# A nanobody against a clostridial DUF1858 protein

The starting design is a nanobody that rests all three of its complementarity-determining regions (CDRs), and part of its framework, on the helices and loops of a DUF1858 domain-containing protein from Clostridia. All structures and effects on binding described here are computed, not measured.

Target sequence: MLIQSNMTLLSIVGEYPQTESVFREYDDVVGDCLLCKNLFDTVEFVSKEYPIDEEDLLCKLNEAVEKDVPQDF

Starting nanobody: QVQLVESGGGLVQAGGSLRLSCAASGIILADKHNGWYRQAPGKERELVAGIYWEDGRTYYADSVKGRFTISRDNAKNTVYLQMNSLKPEDTAVYYCAAVDTGFRLKIYWGQGTQVTVSS

Numbering is sequential along each chain and follows no antibody scheme. The nanobody's CDR2 lies along target residues Lys37 to Phe40, while His33 of CDR1 meets target Cys36, Leu39 and Phe40. Framework residues Tyr37 and Leu47 touch target Leu10 and Phe40, respectively, and CDR3 extends over a helical surface that includes Leu10, Val13, Glu20 and Leu35.

Each trial modifies the reference, the best design so far. Mutated residues always belong to the nanobody, and their contact partners to the target.

## 1. Glu54Gln/Val99Ala

Glu54 in CDR2 forms a salt bridge with target Lys37, and Val99 in CDR3 rests against Leu39. The variant is predicted to bind worse than the starting design, which remains the reference. Gln54 only grazes Cys36, and Ala99 scarcely reaches Leu39. Lost charge pairing, lost packing or both could be responsible.

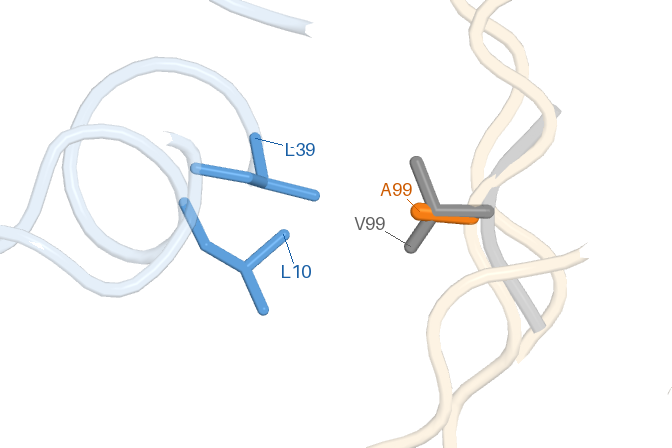
Val99Ala near Leu10 and Leu39, with the old side chain gray, the new one orange and target residues blue. The close-ups each come from a single predicted structure, whose polar contacts are dashed; only those that persist from model to model count as bonds in the text.

## 2. Gly102Arg/Leu105Phe

In CDR3, Gly102 brushes target Arg24, while Leu105 lies against Val13, Glu20 and Leu35 and hydrogen-bonds to Glu20 through its backbone. Predicted affinity is much higher, and this variant becomes the reference.

Phe105 keeps the hydrogen bond and covers Leu10, Val13, Gly14 and Glu20, whereas Arg102 only skims Arg24 and Cys36. Nanobody Thr101 gains contacts with Arg24, Leu35 and Leu39, although His33 loses its hydrogen bond to Cys36. A flat ring plausibly suits the helix surface left open by Gly14, but the two mutations' contributions cannot be separated.

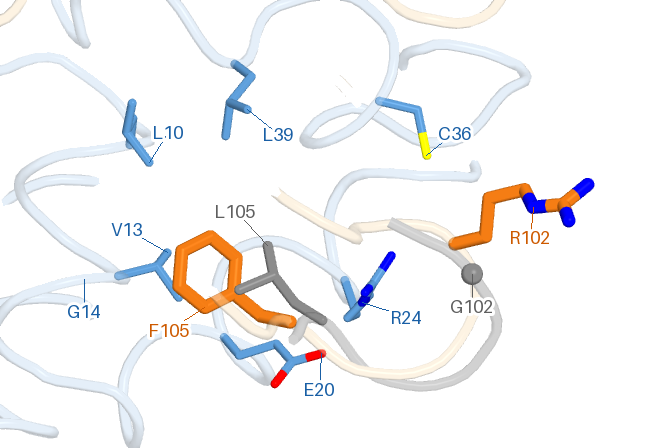
Leu105Phe and Gly102Arg with target Leu10, Val13, Gly14, Glu20 and Arg24.

## 3. Gly50Tyr/Arg104Leu

Gly50 in CDR2 lightly touches target Phe40, and Arg104 in CDR3 grazes Glu20 and Arg24. The pair is predicted to be severely damaging and is dropped. No reliable binding pose emerges, so the new contacts are unknown. There may be too little room for a ring at position 50.

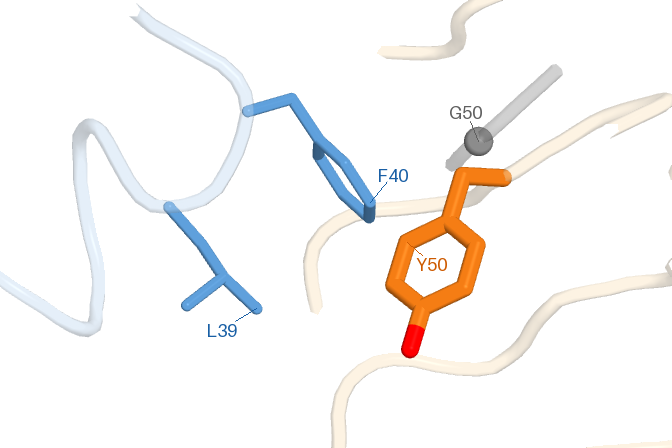
Gly50Tyr beside target Leu39 and Phe40.

## 4. Val99Ile/Phe103Tyr

In the reference, Val99 contacts target Leu10 and Leu39, while Phe103 only brushes Glu20 and Arg24. This variant is predicted to bind better, and both mutations pass into the new reference. Each new residue keeps its predecessor's partners, and framework Tyr37 loses contact with Leu10. Isoleucine's extra carbon may fill the space between the leucines more fully, though a contribution from Tyr103 is possible.

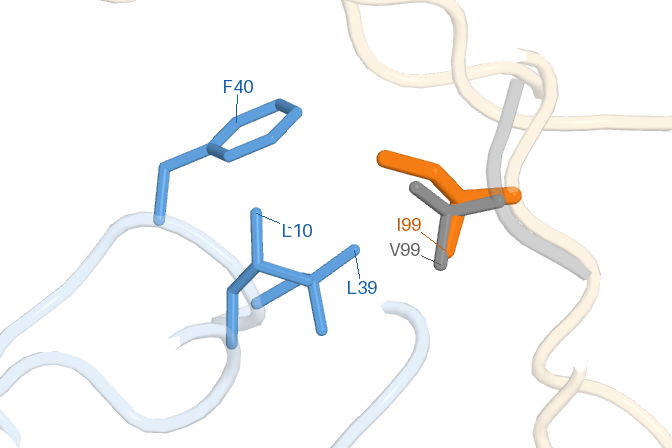
Val99Ile among target Leu10, Leu39 and Phe40.

## 5. Gly50Arg/Glu54Gln

Gly50 borders target Phe40, and Glu54 pairs with Lys37 while lying near the like-charged Asp32. Predicted affinity is far lower. Gln54 gives up the salt bridge, and Arg50 presses against Phe40, which loses its contact with nanobody Leu47. Crowding around Phe40 may compound the loss of charge pairing.

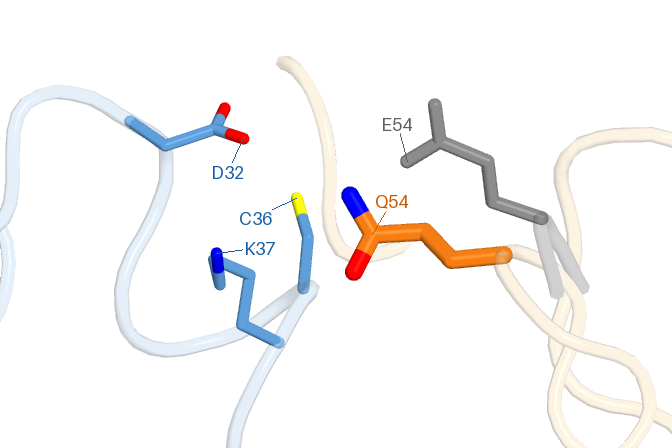
Glu54Gln near target Asp32, Cys36 and Lys37.

## 6. Tyr52Asp/Thr101Asn

Tyr52 in CDR2 lies along target Lys37 to Phe40 and hydrogen-bonds to the backbone of Leu39 and Phe40. Thr101 contacts Leu35, Cys36 and Leu39, with its backbone bonded to Arg24. The variant is predicted to bind much worse, and it cannot be placed on the target with confidence. Replacing a broad ring with a short, charged group is a plausible cause.

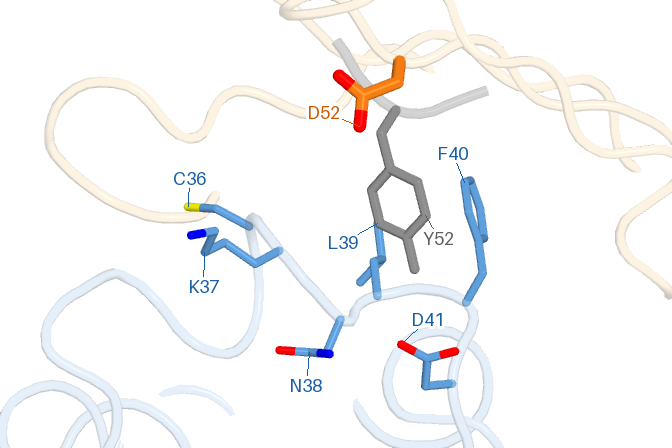
Tyr52Asp along the target segment from Cys36 to Asp41.

## 7. Glu54Asp/Tyr59Lys

Glu54 pairs with target Lys37, and Tyr59, also in CDR2, leans on Phe40. The combination is predicted to be damaging. Asp54 nevertheless keeps the salt bridge, and Lys59 touches Phe40 while adding a bridge to Asp41. These contacts do not explain the result, although lysine may be a poorer partner for Phe40 than an aromatic ring.

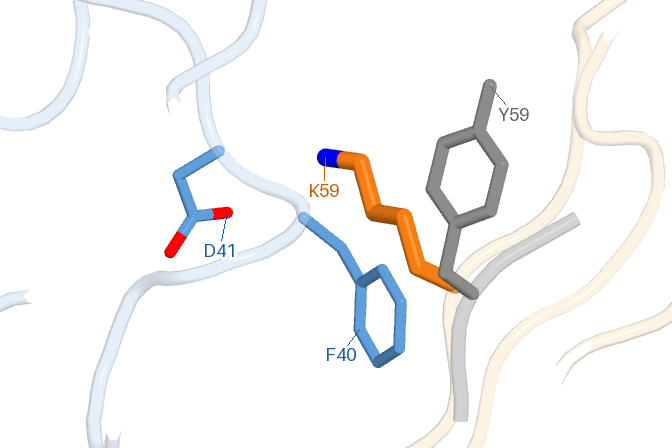
Tyr59Lys beside target Phe40 and Asp41.

## 8. Thr101Ala/Phe105Thr

Thr101 sits against target Leu35, Cys36 and Leu39, and Phe105 covers Leu10, Val13, Gly14 and Glu20. Predicted affinity falls sharply. Both backbone hydrogen bonds survive, but Ala101 packs only against Leu35, and Thr105 trades the ring's packing for another hydrogen bond to Glu20. That bond apparently cannot make up for the lost nonpolar contact.

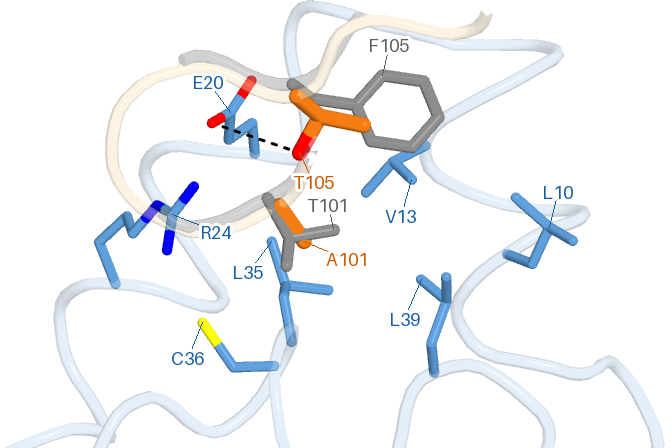
Phe105Thr and Thr101Ala with target Leu10, Val13, Glu20, Leu35, Cys36 and Leu39.

## 9. Tyr52Phe/Arg57Thr

Both CDR2 residues hydrogen-bond to the target backbone, Tyr52 at Leu39 and Phe40, and Arg57 at Lys37. The variant is predicted to bind far worse. Phe52 now lies against Cys36 and Lys37, and Thr57 finds no stable partner. The lost hydrogen bonds probably help to align CDR2 with the target loop.

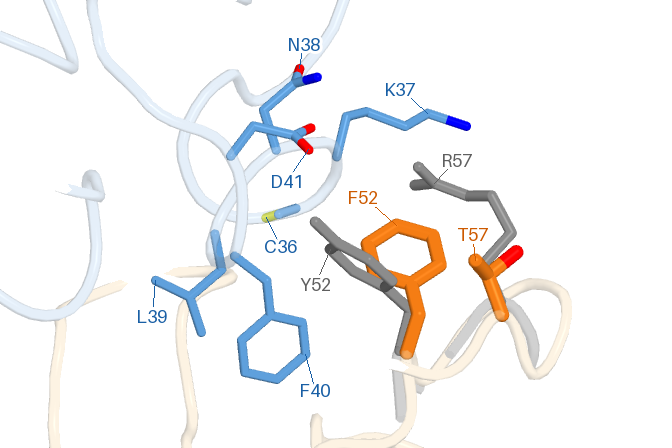
Tyr52Phe and Arg57Thr beside target Cys36 to Asp41.

## 10. Thr101Ile/Arg102Pro

Thr101 contacts target Leu35, Cys36 and Leu39 and bonds to Arg24, while Arg102 grazes Arg24 and Cys36. Predicted affinity is lower. Ile101 keeps threonine's partners and Pro102 still brushes Arg24, so the contacts offer little explanation. Proline may restrict the shape of CDR3.

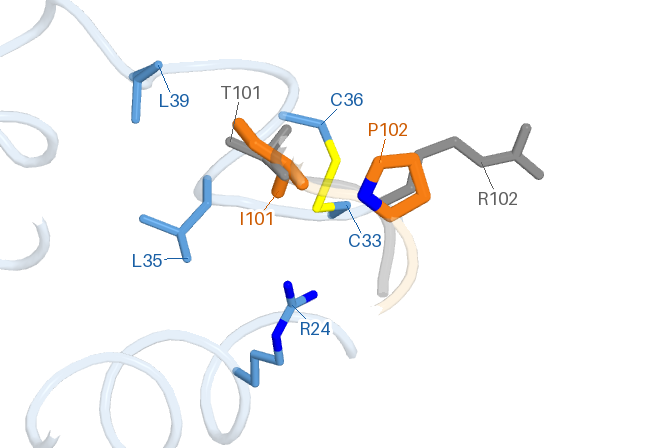
Thr101Ile and Arg102Pro near target Arg24, Leu35, Cys36 and Leu39.

## 11. Tyr52Phe/Ile99Ala

Tyr52 bonds to the target loop's backbone, and Ile99 spans Leu10 and Leu39. Together the mutations are predicted to be strongly damaging. Phe52 stays against Asn38, Leu39 and Phe40 without the hydrogen bonds, and Ala99 hardly reaches Leu39. As in trials 9 and 1, the missing hydroxyl and the shortened side chain are likely causes, but neither is tested alone.

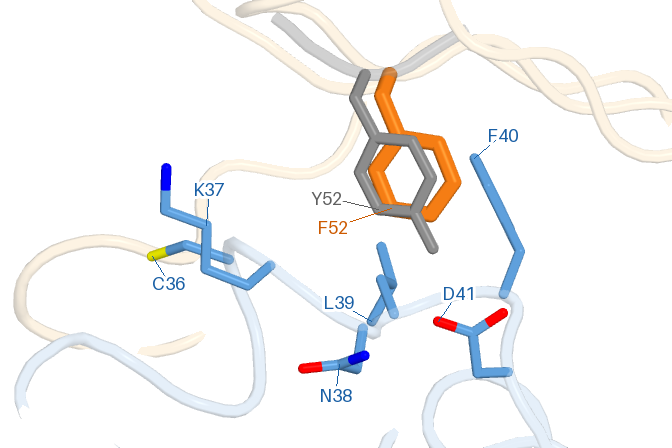
Tyr52Phe against target Cys36 to Asp41.

## 12. Thr101Met/Tyr103Glu

Thr101 rests on target Leu35, Cys36 and Leu39, and Tyr103 lies at the fringe of Glu20 and Arg24. The variant is predicted to bind much worse. Met101 loses Cys36, Glu103 remains peripheral, and nanobody Phe105 no longer packs against Glu20. Methionine's length or repulsion between Glu103 and target Glu20 could unsettle CDR3.

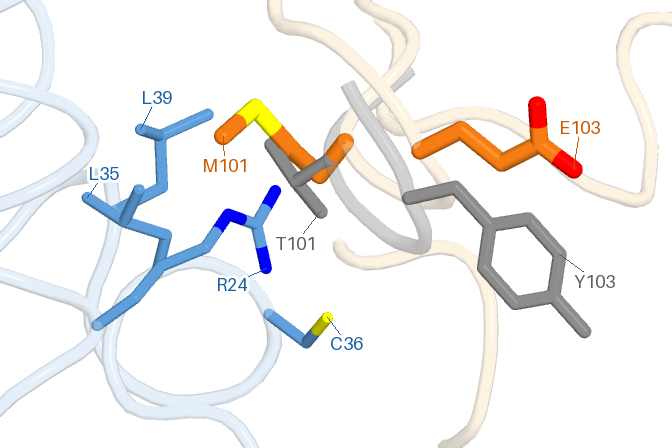
Thr101Met and Tyr103Glu with target Arg24, Leu35, Cys36 and Leu39.

## 13. Gly50Leu/Arg102Gln

Both original residues make only glancing contacts, Gly50 with target Phe40 and Arg102 with Arg24 and Cys36. Predicted affinity is far lower. The replacements touch the same partners just as lightly, but nanobody Tyr52 loses its packing against Asn38 and Phe40 and its bond to Leu39. Taken with trials 3 and 5, this suggests that bulk at position 50 disturbs its neighbors.

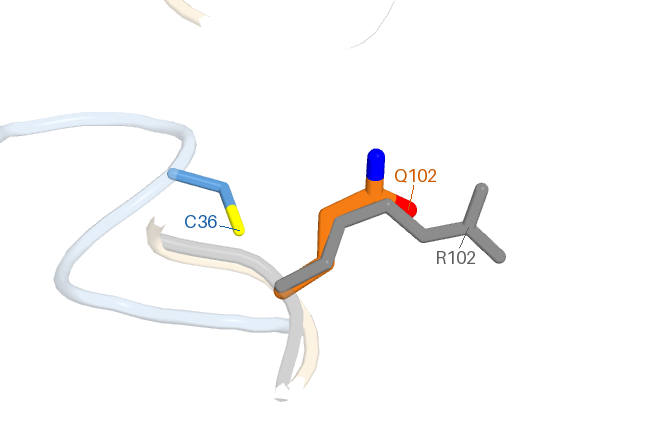
Arg102Gln near target Cys36.

## 14. Tyr52Leu/Phe105Val

Tyr52 lines the target from Lys37 to Phe40, and Phe105 covers the patch around Val13. This variant is predicted to bind worse. Leu52 retains only Lys37 and Phe40, without hydrogen bonds, and Val105 no longer reaches Leu10 or Gly14. Nanobody Arg57 also loses its bond to Lys37. Hydrophobic character alone seems insufficient to replace the two rings.

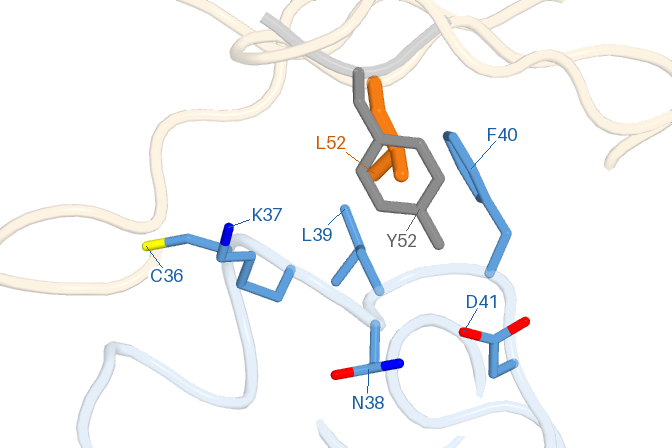
Tyr52Leu alongside target Cys36 to Asp41.

## 15. Tyr59Val/Phe105His

Tyr59 flanks target Phe40, while Phe105 lies over Leu10, Val13, Gly14 and Glu20. The pair is predicted to be highly damaging, and the modelled complex is too uncertain to assign contacts. Valine may be too short for its site, or histidine too polar for a largely nonpolar patch.

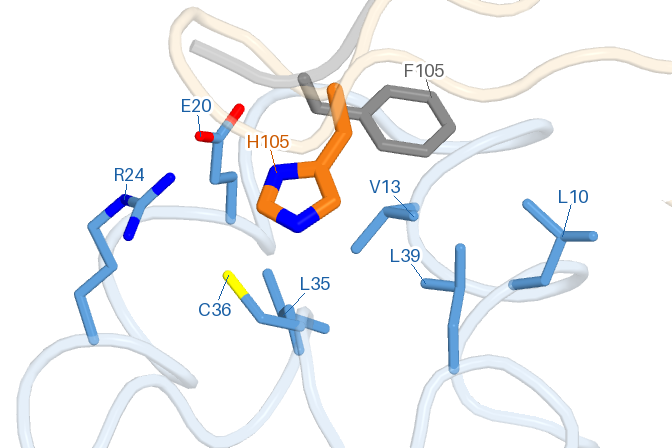
Phe105His with target Leu10, Val13, Glu20 and Leu35.

## 16. Tyr52Thr/Arg104Tyr

Tyr52 spans target Lys37 to Phe40, whereas Arg104 only skims Glu20 and Arg24. Predicted affinity is lower. Thr52 reaches only Phe40, and Tyr104 stays at the margin. A new salt bridge from nanobody Arg57 to target Asp41 apparently fails to offset the packing and hydrogen bonds lost at position 52.

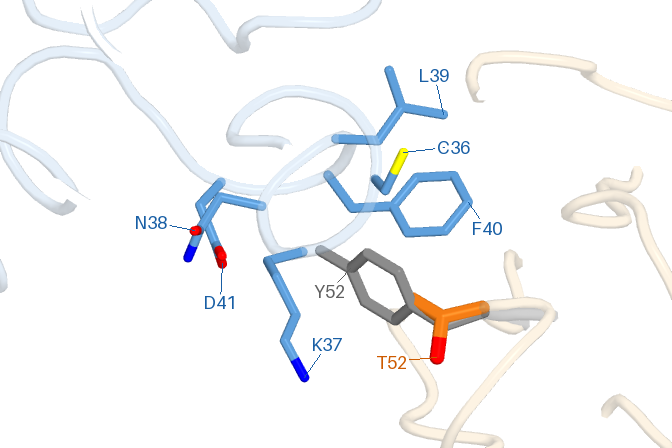
Tyr52Thr beside target Cys36 to Asp41.

## 17. Arg102Pro/Phe105Trp

Arg102 brushes target Arg24 and Cys36, and Phe105 sits against Leu10, Val13, Gly14 and Glu20. The variant is predicted to bind far worse and yields no dependable pose. Tryptophan may be too large for the patch, and proline may constrain the loop, as suggested in trial 10.

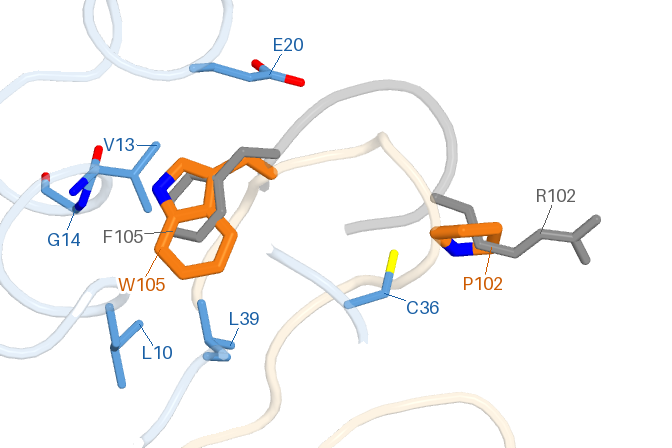
Phe105Trp and Arg102Pro with target Leu10, Val13, Gly14, Glu20 and Cys36.

## The final design

The best design is the reference from trial 4, carrying Val99Ile/Gly102Arg/Phe103Tyr/Leu105Phe, all in CDR3. It is predicted to bind far better than the starting nanobody, and its interface is modelled with confidence.

Final nanobody: QVQLVESGGGLVQAGGSLRLSCAASGIILADKHNGWYRQAPGKERELVAGIYWEDGRTYYADSVKGRFTISRDNAKNTVYLQMNSLKPEDTAVYYCAAIDTRYRFKIYWGQGTQVTVSS

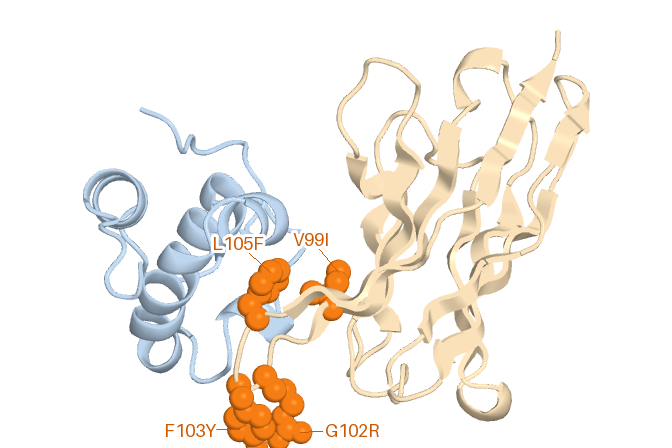
The final complex, with the target pale blue, the nanobody pale orange and the mutated side chains as orange spheres.

## What this target asks of a binder

Because every trial pairs two mutations, preferences at single positions are inferences. On the target's helices, the predictions favor closely fitted, largely nonpolar packing from CDR3: phenylalanine at 105 over Leu10, Val13 and Gly14, isoleucine at 99 between Leu10 and Leu39, and a compact threonine at 101 against Leu35 and Cys36. The CDR3 backbone supplies hydrogen bonds to target Glu20 and Arg24.

Along the target loop, they favor tyrosine at 52, which offers both a ring and a hydroxyl. It is supported by nanobody Glu54 and Arg57 at target Lys37, and by nanobody Leu47 and Tyr59 around target Phe40, with glycine leaving room at position 50.

The predictions disfavor variants with bulk at 50, proline at 102, shorter side chains at 52 or 99, or a smaller, larger or more polar residue at 105. Where a variant gains a salt bridge or hydrogen bond while giving up an aromatic ring at 52, 59 or 105, predicted affinity is still lower.